Nanobody edits against a PPOX class F420-dependent oxidoreductase

The target was a PPOX class F420-dependent oxidoreductase from Microbacteriaceae.

Target sequence: MAETDAKIVAAGAAIILQTQKRDGSWVATPVTPTLTGERILLLTAANSGKAKRIRNFPGVKVAAGTNSGKTTGPERLATARRLEGPDAEAGLSLIRKKHPVVFGVIIRMRYKITKLEPAVFELSDIRAAA

Starting nanobody (VHH), numbered sequentially rather than by an antibody scheme: QVQLAESGGGLVQAGGSLRLSCAASGRTSSLSAMGWFRQAPGKERDFVAGIIWSSGSTYYADSVKGRFTITRDNYKNTLYLQMDSLKPEDTAVYYCKGIRIRLDDFLIISVWGQGTLVTVSS

The predicted pose of the binder on its target:
């Protein structure tokens, strides 16, 4: 029985997320994943480059990797969708469950102090490249 | 670069107490928070307690509330876990964890200690 694509992609300290620029080239950045059931939730800053690129081009490439950006697992294709409103609040709550002490309180404090807005994305349609 | 070293583990009777210490060294000003986790044989690491390094705000797992107290000493860069009213189910390897949260993208960067064994006998 093969391990699910979600477990494969979320196996490392980070997901190496490739997001596409308007010129068609790809930018690889690490992002902290939260695997809950079969769902992969990603947290980043709303004004980050990766968040802006996903808004333009939601098709992404993902692989397990390190916080320094090194890929350690097989690459998959996926769709990234920013969660909004109640879905974003539910997503933050699930992420807080997995990172209880640090994530929920520190993110909320830094958001209020630094005006840095969190953005929650969900990966879907995770699949091998054709 | 942050290094963490736990100490204070050992064997204790049920109902007894222990105090764990975690000395942080290196670039400790980069830490956002620290905490304690534990891993019993055959189980995953579970959260025990945590503290936000700058503010001192504390958080506890439900299973340890009222029995365990997390504290910090900013002068010594040391985290403590006072464990009272210990039960056999508290038997585990206890790990100190430090994290830095990168604010421009919320990447969570973790460092772990090597662990200290606590055995609570009935």
């Amino acid at each position: 029985m093969a391990e699910t694509d979600a477990k494969i992609v979320a196996a490392g300290a980070a997901i190496i997320l490739q997001t596409q620029k308007r010129d068609g080239s790809w930018v690889a950045t690490p992002v902290t994943p939260t695997l809950t059931g079969e769902r992969i939730l990603l947290l980043t800053a709303a004004n980050s480059g990766k968040a802006k690129r996903i808004r333009n081009f939601p098709g992404v490439k993902v692989a397990a990797g390190t916080n320094s950006g090194k890929t350690t697992g097989p690459e998959r294709l996926a769709t990234a969708r920013r969660l909004e409103g109640p879905d974003a609040e539910a997503g933050l709550s699930l992420i807080r469950k997995k990172h209880p002490v640090v994530f929920g309180v520190i993110i909320r404090m830094r958001y209020k102090i630094t005006k840095l807005e969190p953005a929650v994305f969900e990966l879907s349609d995770i699949r091998a490249a054709a | 670069q942050v290094q963490l070293a736990e100490s204070g583990g050992g064997l204790v009777q049920a109902g007894g107490s222990l105090r764990l210490s975690c000395a942080a060294s290196g670039r400790t000003s980069s830490l956002s928070a620290m905490g304690w986790f534990r891993q019993a044989p055959g189980k995953e690491r579970d959260f025990v307690a945590g503290i936000i390094w700058s503010s001192g705000s504390t958080y506890y797992a439900d299973s340890v509330k009222g029995r365990f107290t997390i504290t910090r000493d900013n002068y010594k860069n040391t985290l403590y876990l006072q464990m009272d009213s210990l039960k056999p189910e508290d038997t585990a390897v206890y790990y100190c964890k430090g994290i830095r949260i990168r604010l421009d993208d919320f990447l969570i960067i973790s460092v772990w200690g090597q662990g200290t064994l606590v055995t609570v006998s009935s």

Every structure described here was a computed model, and every binding outcome was predicted rather than measured.

The first variant, L103→I + D105→Y + L107→E in the binder's CDR3, greatly underperformed the starting design in silico. Binder D105 had formed a salt bridge with target K50 and a backbone hydrogen bond to target T44. Binder L107 had rested against target P30, V31, T32 and N67, while binder L103 only grazed target L116. The variant could not be placed reliably on the target. Losing the charge pair and putting an acid on a partly nonpolar surface were both plausible causes.

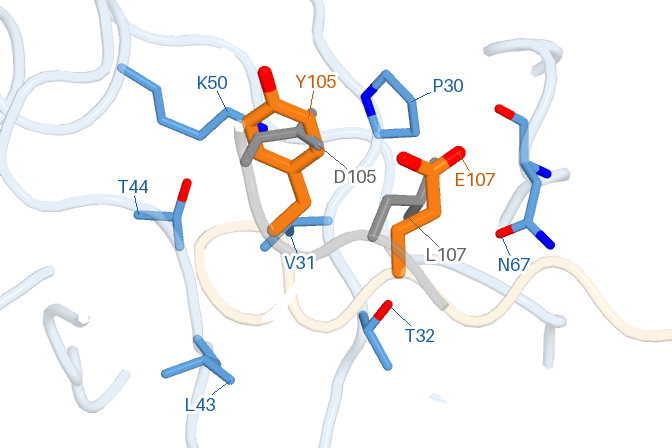
The D105→Y and L107→E edits laid onto the starting pose near target P30, V31, T32 and K50, with old side chains gray, new ones orange and target residues blue. Only one of the repeated predictions is pictured each time, with dashes for its possible hydrogen bonds; the text counts only contacts that most of the models share.

F106→N + L107→M + I109→V, also in CDR3, was predicted to weaken binding sharply relative to the start. The ring of binder F106 had nestled among target L43, T44, A45, L116, E117 and P118, and binder I109 had joined L107 against target N67. No dependable bound model emerged. A small, polar asparagine was probably a poor substitute for the ring, although the accompanying edits may have contributed.

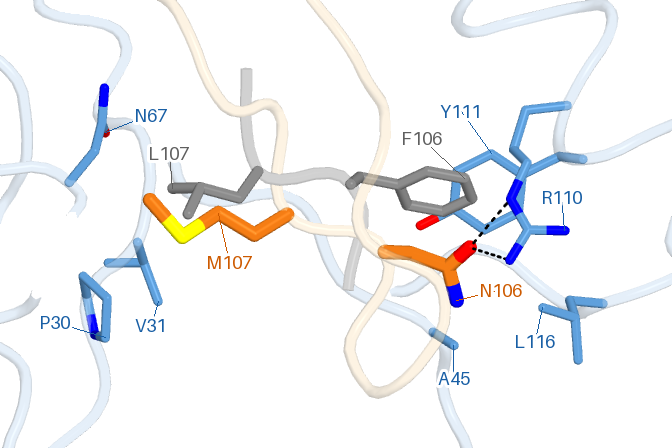
The F106→N and L107→M edits with target P30, V31, A45, N67 and L116.

With S32→M + D105→H + F106→H, the nanobody underperformed the start in silico by a wide margin. Binder S32, in CDR1, had made no consistent contact, whereas the CDR3 edits replaced both the acid paired with target K50 and the phenyl ring beside target L43 and P118. The new binding geometry was uncertain. Histidine lacks aspartate's negative charge and is more polar than phenylalanine, so it may have suited neither site.

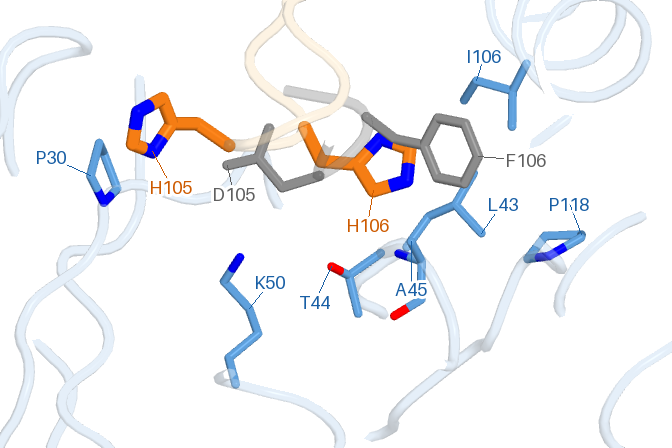
The D105→H and F106→H edits with target L43, T44, A45, K50 and P118.

The combination S32→V + Y59→I + L107→N was predicted to bind far more weakly than the start. Binder Y59, in CDR2, had leaned on target V101, and binder L107 had covered the patch around target P30 and V31. An amide in place of leucine would be expected to give up nonpolar packing there, but without a trustworthy complex or separate edits, the cause remained open.

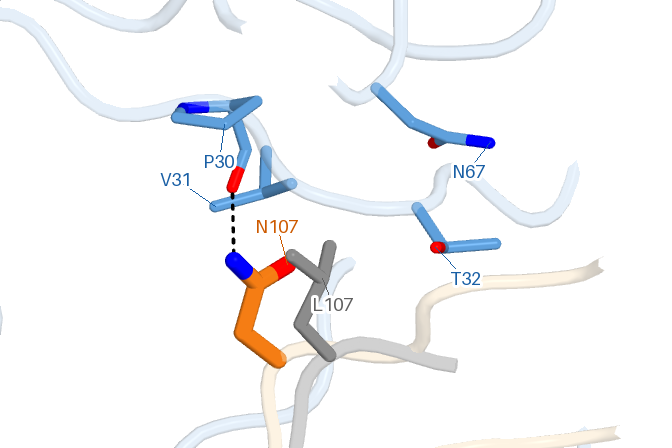
The L107→N edit with target P30, V31, T32 and N67.

S55→K + I99→V + L107→I underperformed the start heavily in silico. Binder S55, in CDR2, had lacked a regular partner, and binder I99, in CDR3, had only brushed target V102. Isoleucine kept position 107 hydrophobic but branched closer to the backbone, so shape may have mattered against target P30 to T32. The added positive charge at binder position 55 was another candidate. The modeling gave no reliable arrangement from which to decide.

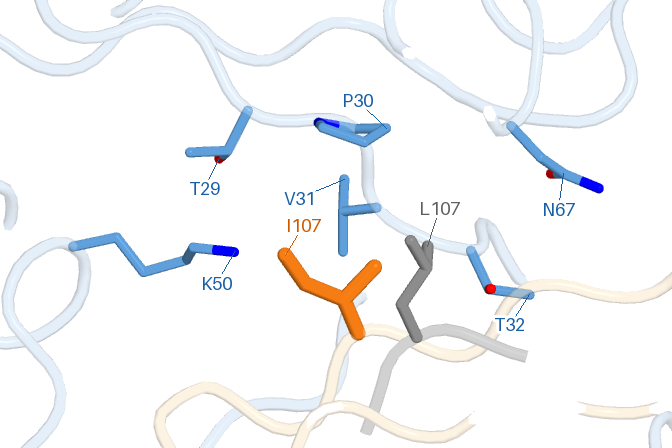
The L107→I edit with target T29, P30, V31, T32 and N67.

The single CDR3 edit I108→R was predicted to weaken binding severely compared with the start. Binder I108 had lain against target T32 and H99 and made a backbone hydrogen bond to T32. With arginine, the nanobody found no well-defined position. Arginine can make the same backbone bonds, so its long, charged side chain was the likely problem in a site that had held a compact hydrophobic one.

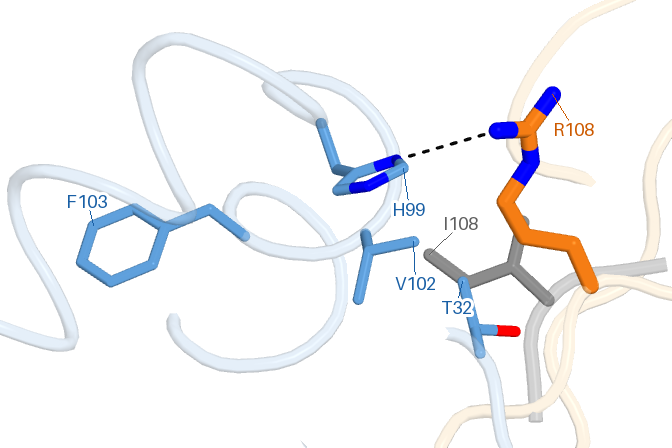
The I108→R edit with target T32, H99, V102 and F103.

For I101→M + F106→D + I108→M, all in CDR3, predicted binding was much weaker than for the start. Binder I101 had contacted target V102. The variant exchanged branched isoleucines for flexible methionines and put a carboxylate where binder F106 had met target L43, L116 and P118. Burying that charge would probably be costly, though the complex was too uncertain to show it. The starting design remained the running best.

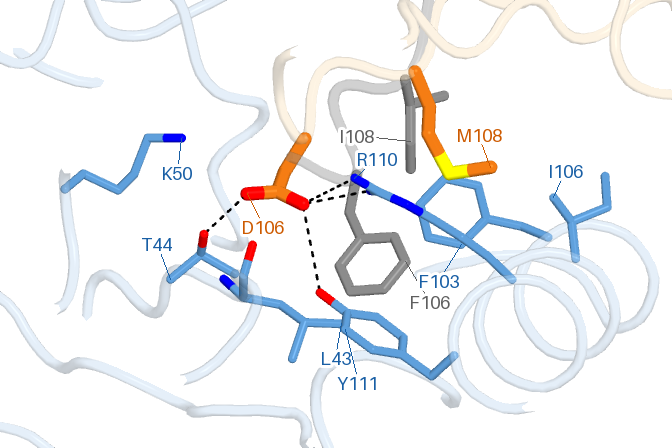
The F106→D and I108→M edits with target L43, T44, K50, F103 and I106.

S55→G + I101→L + D104→A outperformed the start in silico and became the running best. Where binder I101 had met target V102 alone, L101 also reached V105 and I106 on the same helix. Binder G55 made glancing contact with target R108, and binder A104, in CDR3, skimmed target A45 and S48 as the aspartate had. Fuller coverage of the hydrophobic helix was a reasonable explanation, but no variant isolated the leucine. All three edits were carried forward.

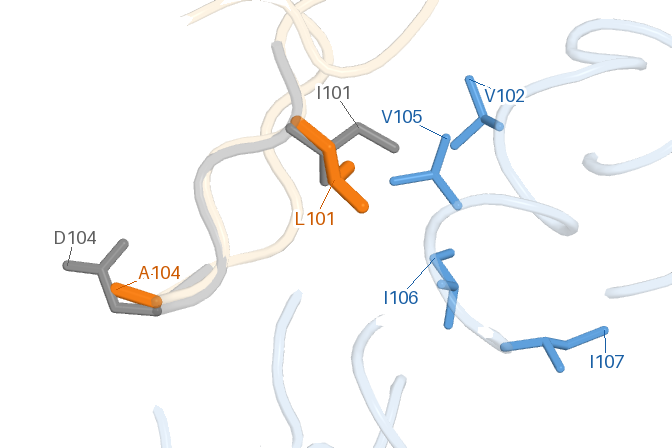
The I101→L and D104→A edits with target V102, V105, I106 and I107.

Adding I52→F + L103→V + L107→Y was predicted to weaken binding greatly. In the running best, binder I52 in CDR2 sat against target G104 and V105, binder L103 reached target M109, and binder L107 still covered target P30, V31, T32 and N67. The variant yielded no credible bound orientation. The aromatic rings may have been too bulky for their sites, and the shorter valine may have fallen short of the target's methionine.

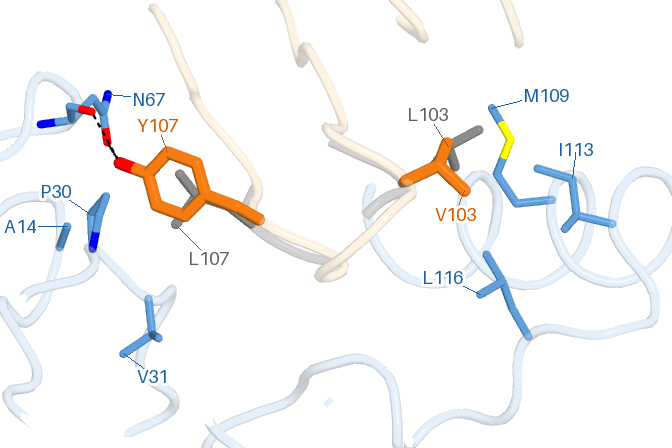
The L103→V and L107→Y edits with target P30, V31, N67, M109 and L116.

I99→D alone outperformed the running best in silico and was kept. Both the old and new side chains lay against target V102, so the visible differences were elsewhere. Binder A33 in CDR1 gained contact with target V101 and V102, and binder F37 in the framework with target P100, while binder S32 lost target V105. This suggested that the nanobody had settled differently against the start of the helix, although the contacts did not show why aspartate had that effect.

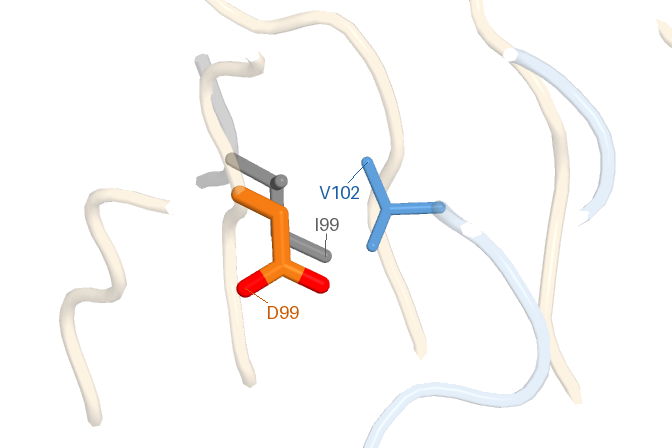
The I99→D edit with target V102.

In CDR2, G50→A was predicted to weaken binding markedly relative to the running best. The glycine had scarcely reached target V101, and the new methyl group pressed against it. Binder A33 lost target V101 and V102, and binder I52 traded target G104 for I106. Binder Y59 gained target V105, and binder E44 formed a salt bridge with target K98. The methyl may have shifted the binder's seating, but these mixed changes did not explain so large a loss.

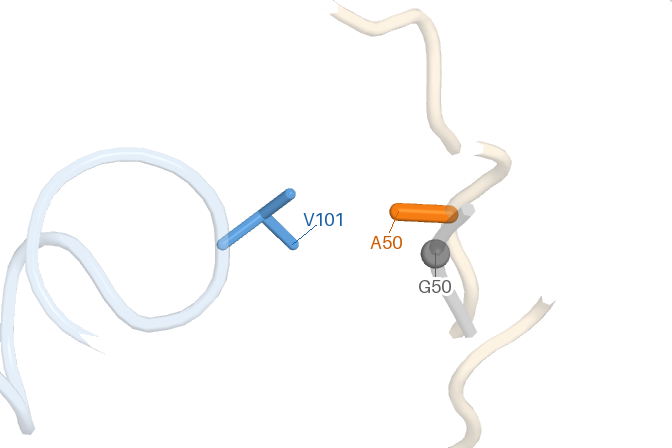
The G50→A edit with target V101.

The D99→Q variant underperformed the running best in silico. Glutamine preserved the contact with target V102, but binder F37 no longer met target P100. Since isoleucine had also lacked that framework contact, the short, acidic aspartate seemed to support a fit that polarity alone did not provide.

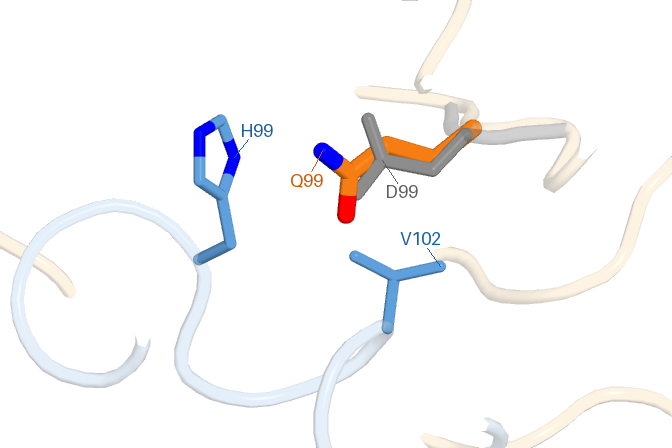
The D99→Q edit with target H99 and V102.

G50→L was predicted to weaken binding compared with the running best. The leucine lay on target P100, whereas glycine had been near target V101. Binder A33 and D99 both lost target V102, and binder F47 in the framework lost target V101. In exchange, binder D99 met target V101, binder Y59 met target F103, and the salt bridge between binder E44 and target K98 reappeared. Disturbed packing was again a possible cause, but leucine cost less than alanine, so the penalty did not simply follow size.

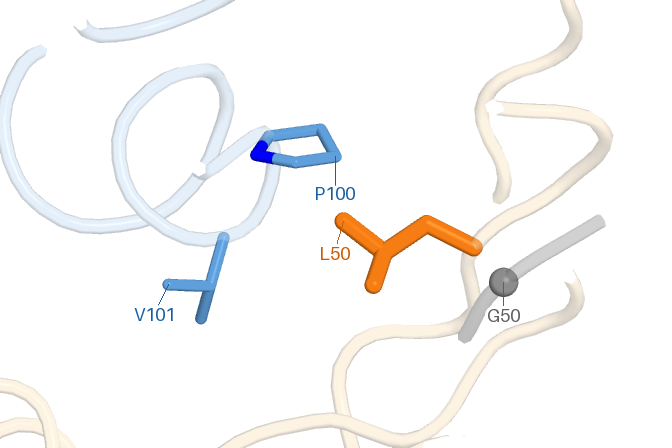
The G50→L edit with target P100 and V101.

S54→Q, in CDR2, left predicted binding essentially unchanged. Neither serine nor glutamine engaged the target consistently, as expected of a position outside the working interface. The running best kept its serine.

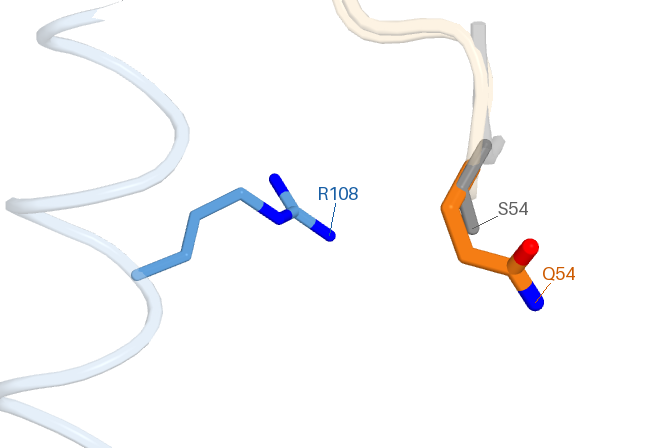
The S54→Q edit with target R108.

The CDR2 combination G50→S + W53→V + G55→D outperformed the running best in silico and replaced it. Binder D55 formed a salt bridge with target R108, where the glycine had by then no lasting contact, and binder Y59 gained a hydrogen bond to the same arginine. Binder S50 rested on target V101, while position 53 had no regular partner before or after. Binder S32 regained target V105 and binder F37 added target V101, though binder A33 lost target V102. The polar contacts around the arginine plausibly helped, but whether serine contributed or was merely tolerated could not be separated.

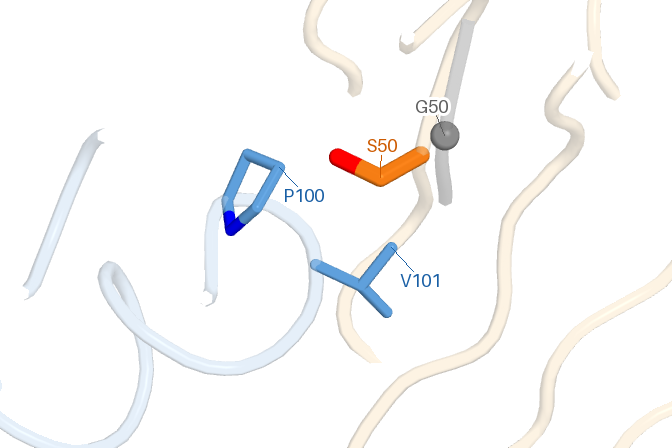
The G50→S edit with target P100 and V101.

The overall best design carried G50→S + W53→V + S55→D + I99→D + I101→L + D104→A and was predicted to bind far more strongly than the start, with a confidently modeled interface.

Final nanobody sequence: QVQLAESGGGLVQAGGSLRLSCAASGRTSSLSAMGWFRQAPGKERDFVASIIVSDGSTYYADSVKGRFTITRDNYKNTLYLQMDSLKPEDTAVYYCKGDRLRLADFLIISVWGQGTLVTVSS

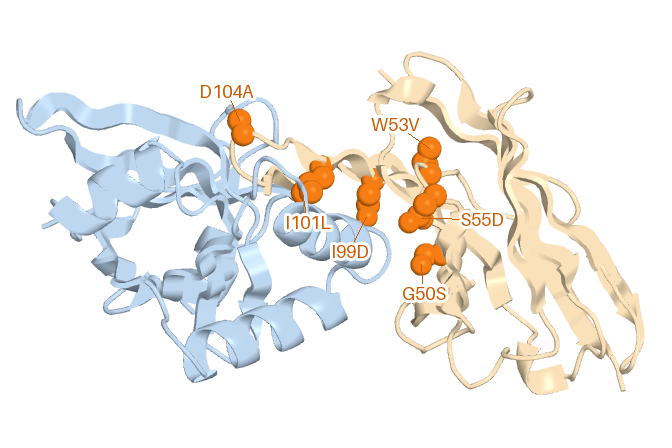
The whole final complex, with the target pale blue, the binder pale orange and side chains that differ from the start as orange spheres.

Overall, the predictions favored keeping the binder's CDR3 stretch from D105 to I109. It supplied an acid at 105 for target K50, a nonpolar aromatic ring at 106 for the site lined by target L43, M109, L116 and P118, leucine at 107 for target P30 to T32, and isoleucine at 108 for target T32, H99 and V102. Backbone hydrogen bonds tied it to target T32, T44 and A45. Every variant that altered this stretch fared far worse in silico, although only position 108 was edited alone.

Along the target helix, the models favored aliphatic side chains at binder 52, 101 and 103 against target V105, I106 and M109, with the framework's F37 and F47 covering target P100 and V101. They preferred aspartate at binder 99, which in the final model hydrogen-bonded to the backbone of target V102. Target R108 appeared best served by an acid at binder 55, supported by hydrogen bonds from binder S57 and Y59. On the binder, the predictions argued against arginine at 108, glutamine at 99, and alanine or leucine at 50, and, less directly, against polar replacements at 106 and changes of shape or polarity at 107.